A surface where greasy side chains lie among arginines and lysines poses a chemical problem: a binder must shield the nonpolar parts from water while accommodating the charges beside them. Here that surface belongs to the UPF0102 protein COT17_04970, from unclassified Elusimicrobiota, and the binder is a nanobody. Every structure and effect on binding described here is computed, not measured.

Target sequence: MRSIGGEYEEKASKYLEGLGYGIVERNFTIRGGEVDIVAREGGDTVFIEVKARRNASFGGPFEAVTPAKRRRIVKTALFYLKKNGIKIENIRFDVLGITEAGGKTEFELIKDAFYAEGYYV

Starting nanobody: QVQLQESGGGLVQAGGSLRLSCAASGNIEDLLVMGWYRQAPGKEREFVAAIIGEDFTQYADSVKGRFTISRDNAKNTVYLQMNSLKPEDTAVYYCASILENYWGQGTQVTVSS

This is the structural model for those sequences.
């Protein structure tokens, strides 16, 4: 497992906490899938995919979550839901982009990202 | 890219039964969670039932024990069997691909007392 990923997940967690998310779990993994961050926000259990890039231009679009990655995230979320007795109507999927360049960090949060047309593939 | 079409609604006496169908077409390979919602006049749309994968189901408390959701993947169809119907079940029923936010046009169910 790469340590650089953990660094970005820590930054993601702090950013999300600043927005009022309650971080429940990080790096939740099952056979066949993983979710970077599990959090609570607005009465929902939120499954967050963190995308990060270094030495890239700020403000550029992030690549969409691939269909394969989306399937793994969804499978993992459904396992989590079943394990923890969470109602399907109370889950959400977010994507958080992090760009680092020149000692600066910028964040882009997309709530309900799997409902946004740009993320259905 | 996914179209959902409900059928099977109608008028039924209290205590009766109806079976709703939802046919899915288009790019349907990844529709892991299908469900039914309903909206009565003057009320917000509410969750009724979901089927996750082939056989893990969840139901609203108000319908548990009376309604059964199922799916037939060979026909790309989801069903809602509604037994012991009550006037308060009167609503437009919507089929949904819950995680992808695809919705059907709805089918009216009216339960007379």
């Amino acid at each position: 497992m790469r340590s650089i990923g953990g660094e970005y997940e820590e930054k993601a967690s702090k950013y999300l906490e600043g927005l009022g998310y309650g971080i429940v779990e990080r790096n939740f993994t099952i056979r066949g899938g993983e979710v970077d961050i599990v959090a609570r926000e607005g009465g929902d259990t939120v499954f967050i995919e963190v995308k990060a890039r270094r030495n890239a231009s700020f403000g550029g679009p992030f690549e969409a979550v691939t269909p394969a990655k989306r399937r793994r995230i969804v499978k993992t979320a459904l396992f989590y839901l079943k394990k923890n007795g969470i109602k399907i109507e109370n889950i959400r999927f977010d994507v958080l982009g992090i760009t680092e360049a020149g000692g600066k960090t910028e964040f882009e949060l997309i709530k309900d990202a799997f409902y946004a047309e740009g993320y259905y593939v | 890219q996914v179209q959902l079409q409900e059928s099977g609604g109608g008028l039924v006496q209290a205590g009766g039964s109806l079976r709703l169908s939802c046919a899915a077409s288009g790019n349907i390979e990844d529709l892991l969670v299908m469900g039914w919602y309903r909206q009565a006049p003057g009320k917000e749309r509410e969750f009724v039932a979901a089927i996750i994968g082939e056989d893990f189901t969840q139901y609203a408390d108000s319908v548990k024990g009376r309604f059964t959701i199922s799916r037939d993947n060979a026909k790309n169809t989801v069903y809602l069997q509604m037994n012991s119907l009550k006037p308060e079940d009167t609503a437009v029923y919507y089929c949904a691909s819950i995680l992808e936010n695809y919705w059907g046009q709805g089918t009216q169910v009216t339960v007379s007392s």

Numbering runs sequentially along each chain, without an antibody scheme. Each design edits the best nanobody so far, the incumbent, and is compared with it. Edits come in groups, so credit and blame are shared.

The first design combines D30->N and L32->I in CDR1 with Q58->N in CDR2. D30 forms a salt bridge with target R71, L32 rests on target L78, and Q58 hydrogen-bonds to the backbone of target I86 and I88. Predicted affinity is far lower, and no reliable pose emerges. Losing a charge while shortening a hydrogen-bonding side chain may explain it.

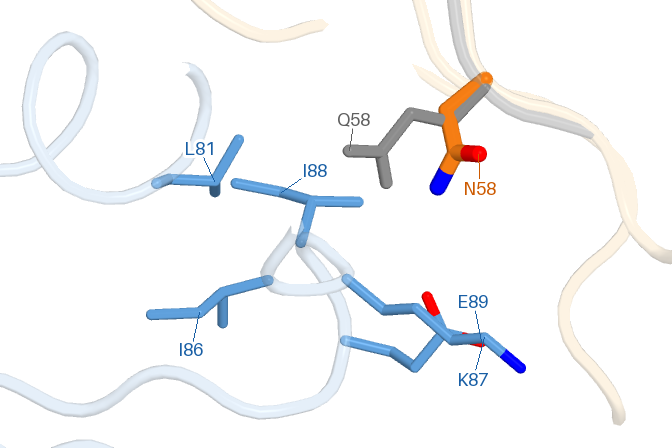
Q58->N, overlaid on the earlier pose near target I86, K87 and I88, with the old side chain gray, the new one orange and target residues blue. Throughout, dashed lines are the polar contacts of just the one model drawn; only those that persist from model to model count as bonds in the text.

D30->Q alters the same salt bridge, alongside I98->V in CDR3, where the backbone bonds to target Y115. The pair is expected to hurt. The pose is uncertain, but valine keeps its backbone groups, so glutamine's missing charge is the easier suspect.

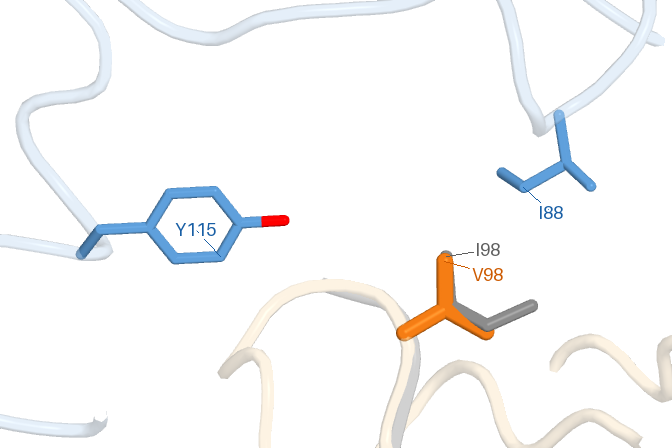
I98->V near target I88 and Y115.

Next, D30->F, L32->I and I98->N revisit the residues facing target R71, L78 and Y115. Together they are expected to reduce affinity sharply. No dependable placement results; perhaps an aromatic ring cannot stand in for the acid.

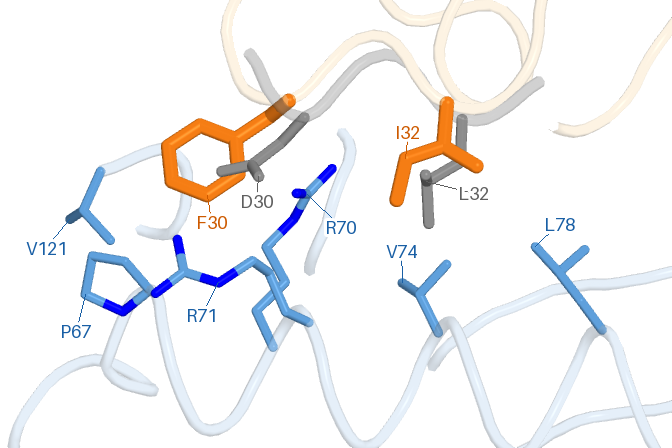
L32->I and D30->F, overlaid on the earlier pose near target R70, R71 and L78.

G53->L adds a side chain where CDR2 has no steady contact, F56->Y alters a ring lying against target L81 and K82, and E100->D shortens the CDR3 acid paired with target R70. Predicted affinity is about the same, and the incumbent stays. The nanobody sits differently, with L53 on target L78 and L81, Y56 on target I88, and D100 paired with target K75. New contacts seem to offset lost ones.

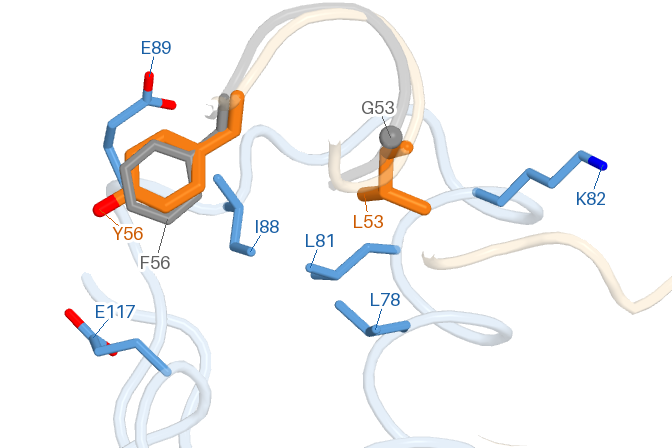
F56->Y and G53->L near target L78, L81, K82 and I88, with the old binder overlaid on the new pose.

Q58->G removes the side chain that bonds to the target's I86–I88 loop, and L99->G removes the one touching target V74. This is expected to hurt badly. The model finds no convincing pose, plausibly because glycine supplies neither the polar tip nor the nonpolar bulk.

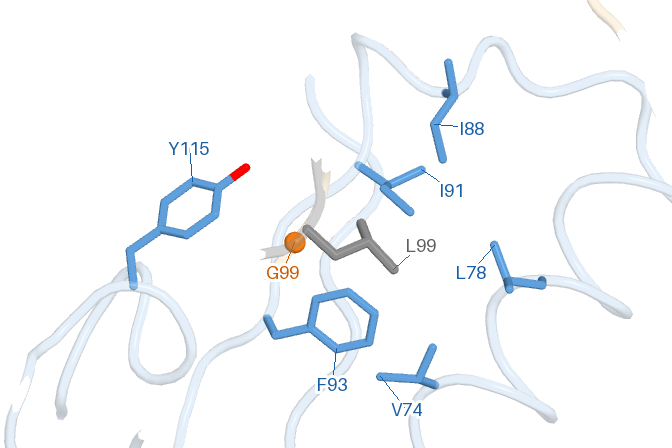
L99->G, overlaid on the earlier pose near target V74, I91 and F93.

D30->N returns to the partner of target R71, now with V33->I, a CDR1 position touching target L78 and I88. Predicted affinity is lower. N30 keeps a hydrogen bond in place of the salt bridge, and both I33 and the binder's L32 lose touch with target L78. New CDR3 contacts with target A116 apparently fail to compensate.

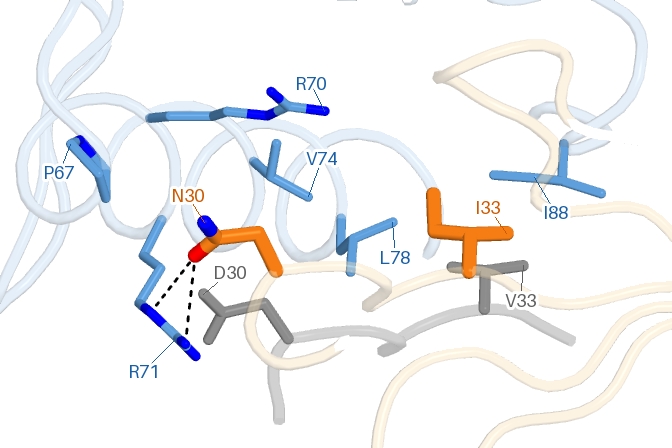
V33->I and D30->N near target R71, L78 and I88.

I52->Y enlarges a CDR2 residue on target L78, while E100->R reverses the charge paired with target R70. The combination is expected to enhance affinity and becomes the incumbent. Y52 stays on target L78, and R100 hydrogen-bonds to the backbone of target F114, despite lying near the positive R70. As the pose shifts, the binder's D30 switches from target R71 to R70, which may ease that repulsion.

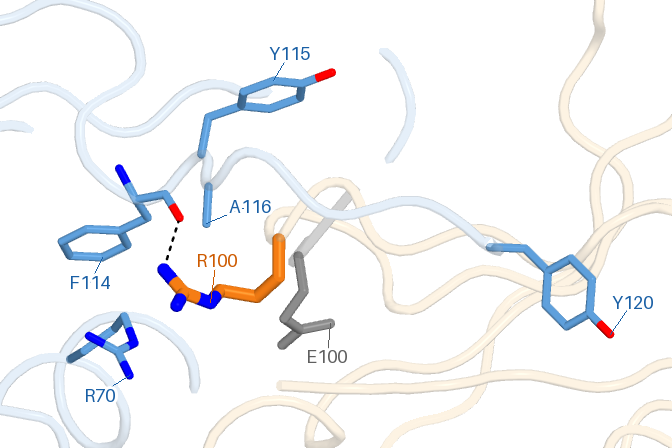
E100->R near target R70, F114 and Y115.

L99->I reshapes a side chain now touching target V74, I91 and F93, and N101->G removes one that hydrogen-bonds to target Y115. Predicted affinity is higher, so both edits carry forward. I99 trades target I91 for F114, G101 only grazes target Y115, and the binder's R100 gains a backbone-to-backbone bond with target A116. Glycine's flexibility may let the loop settle closer.

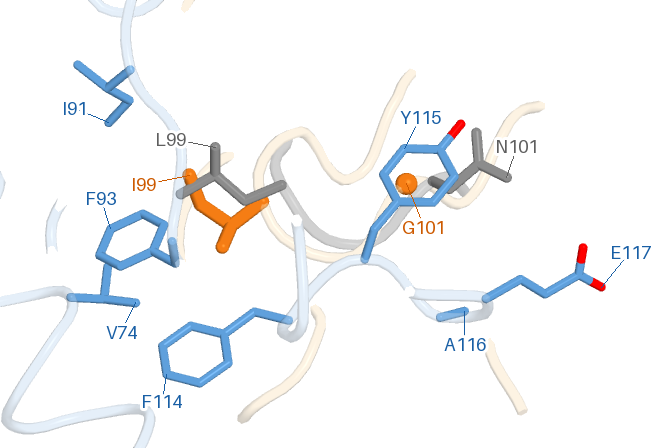
L99->I and N101->G near target V74, F93, F114, Y115 and A116.

Y52->F drops a hydroxyl from the ring on target L78, and I99->T changes the residue against target V74, F93 and F114. A large loss of affinity is expected. F52 retains its contact, but T99 keeps only target F93, and the binder's R100 loses its bond to target A116. Threonine is probably too small and polar for this patch.

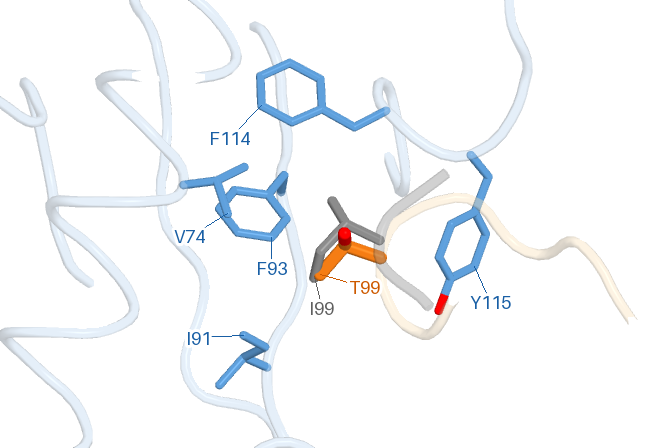
I99->T near target V74, F93 and F114.

F56->Y modifies the ring now on target L78 and K82, while R100->G removes the side chain contacting target R70 and F114. Predicted affinity is much lower. Y56 touches only target K82, and G100 keeps just the backbone bond to target A116. Arginine's contacts may be worth more than relief from its repulsion.

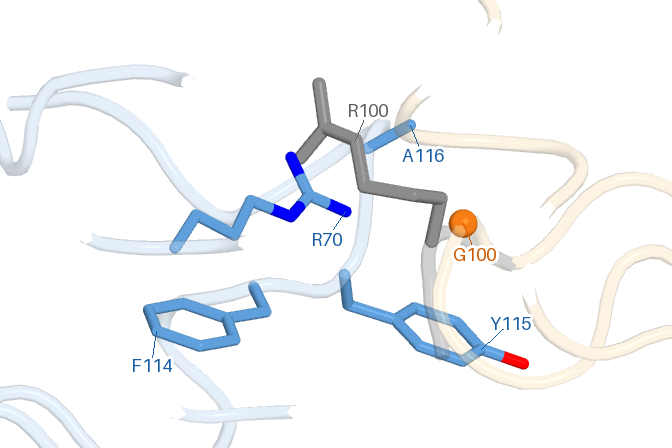
R100->G near target R70, F114 and A116.

I99->E puts an acid against target V74, F93 and F114, and R100->Y replaces the residue bonded to target F114. These edits are expected to hurt severely. With no trustworthy pose, the cost of burying a charge among nonpolar residues is only a likely explanation.

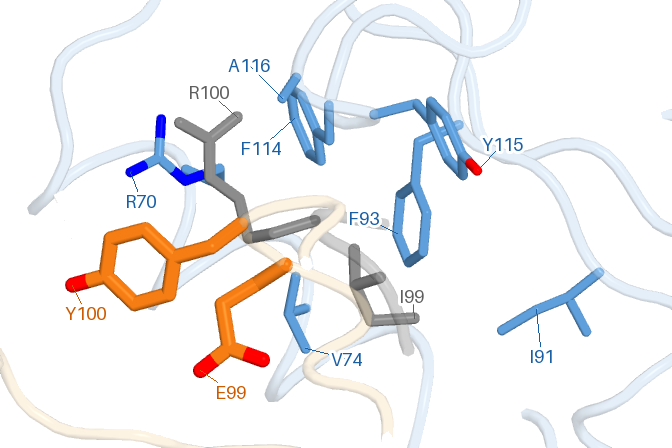
I99->E and R100->Y, overlaid on the earlier pose near target R70, V74, F93 and F114.

V33->I enlarges a residue now just brushing target V74, L78 and I88, and R100->D places an acid beside target R70. Predicted affinity is lower. I33 packs against those nonpolar residues and D100 forms a salt bridge with R70, but the bond to target F114 disappears, as does a salt bridge between binder E29 and target R71. Attractive new contacts can evidently come with greater losses.

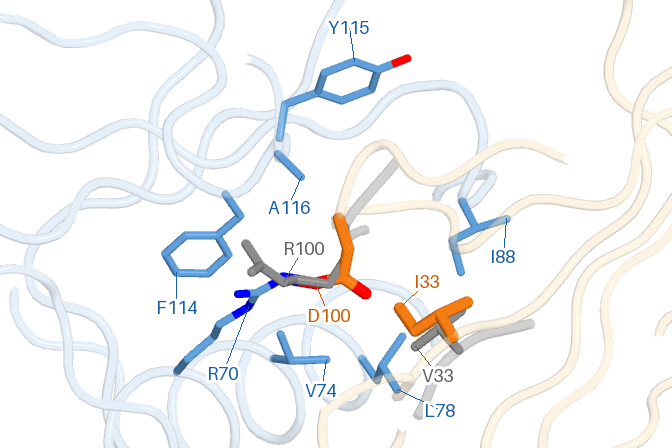
R100->D and V33->I near target R70, V74, L78, I88 and F114.

D30->G removes the acid paired with target R70, and L32->F enlarges the residue on target R71. Affinity is expected to fall steeply. The placement is unresolved, though a lost charge pair and crowding are both plausible causes.

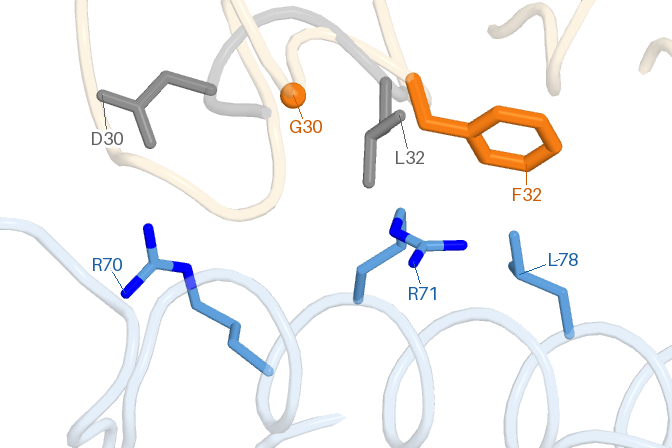
L32->F and D30->G, overlaid on the earlier pose near target R70, R71 and L78.

V33->F adds bulk at the light contact with target V74, L78 and I88, and Q58->D changes the partner of the target's I86–I88 backbone. Predicted affinity is far lower, with no credible pose. Aspartate is shorter than glutamine and cannot donate the same hydrogen bonds, and the ring may not fit.

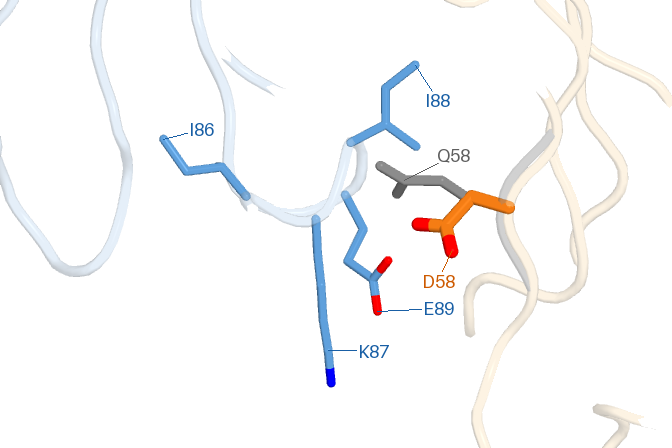
Q58->D, overlaid on the earlier pose near target I86, K87 and I88.

L32->K, A50->D and R100->E change residues touching target R71, I88, and R70 and F114, respectively. The set is expected to reduce affinity greatly. No pose is well supported, but lysine beside arginine and an acid against isoleucine both look unfavorable.

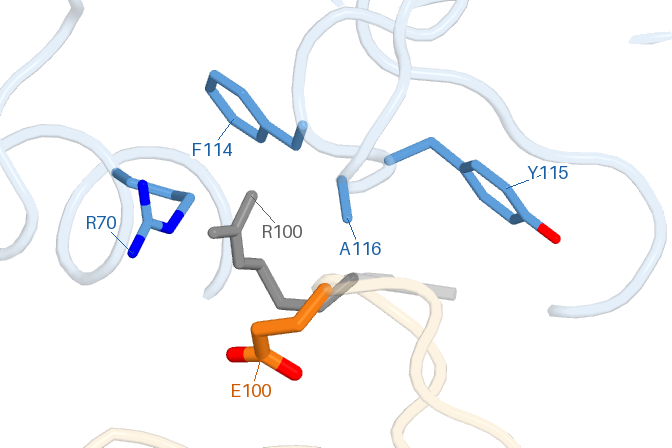
R100->E, overlaid on the earlier pose near target R70, F114 and A116.

Y52->I restores the original residue on target L78, G53->Q fills a position without steady contact, and F56->Y alters the ring on target L78 and K82. This is expected to help, and it becomes the incumbent. I52 reaches target I88 as well as L78, Q53 lies on target L78 and hydrogen-bonds to K82, and Y56 covers target L81 and K82. Since Y56 also appears in less successful designs, the combined fit probably matters most.

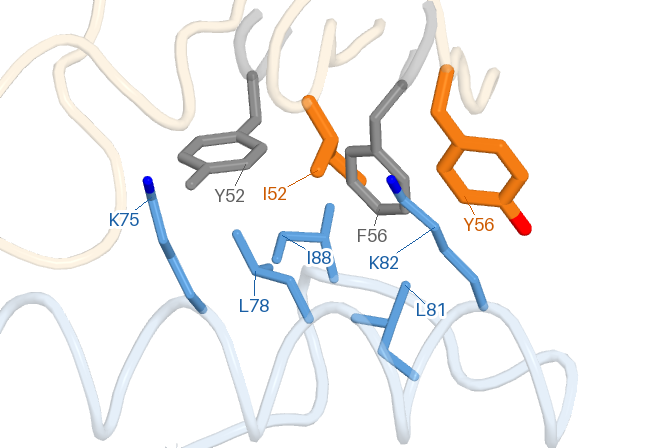
Y52->I and F56->Y near target L78, L81, K82 and I88.

D30->S removes the charge facing target R70, and Y56->L replaces the ring on target L81 and K82. Predicted affinity is much lower. The pose is again uncertain; losing the salt bridge, the broad aromatic face or both could be responsible.

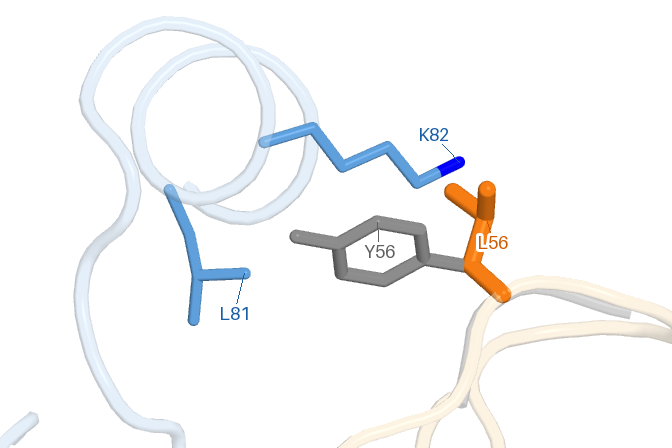
Y56->L, overlaid on the earlier pose near target L81 and K82.

The best design overall carries G53->Q, F56->Y, L99->I, E100->R and N101->G, with I52 back as it began. Its modelled interface is confident, and its predicted affinity is far higher than the starting nanobody's.

Final nanobody: QVQLQESGGGLVQAGGSLRLSCAASGNIEDLLVMGWYRQAPGKEREFVAAIIQEDYTQYADSVKGRFTISRDNAKNTVYLQMNSLKPEDTAVYYCASIIRGYWGQGTQVTVSS

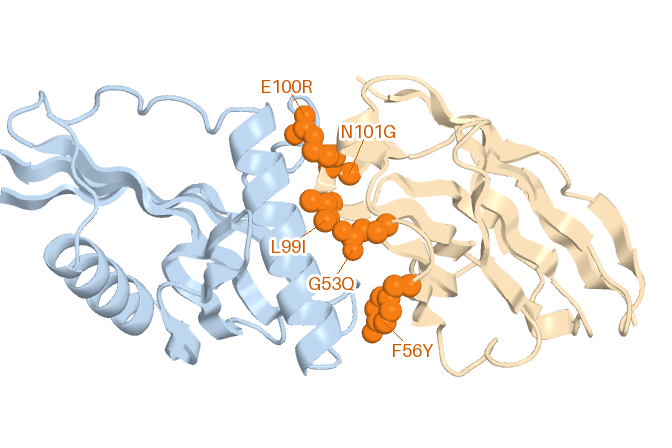
The final complex, with the target pale blue, the binder pale orange and side chains that differ from the start shown as orange spheres.

The predictions favor nonpolar cover for this target's greasy residues: binder L32, V33 and I52 on target L78, binder F47 and I98 on target I88, and a branched hydrocarbon at binder position 99 against target V74 and F93. Around these, they favor binder acids E29 and D30 facing target R71 and R70, binder Q53 and an aromatic residue at 56 beside target K82, and glutamine's reach at 58 to the target's loop backbone. At binder position 100 they favor arginine, bonded to the backbone of target F114, even with a like charge nearby, and they accommodate glycine at 101.

Although no edit is tested alone, the predictions argue against neutralizing binder D30, shortening Q58, making position 99 small or polar, enlarging V33, or putting charges against the target's nonpolar patch.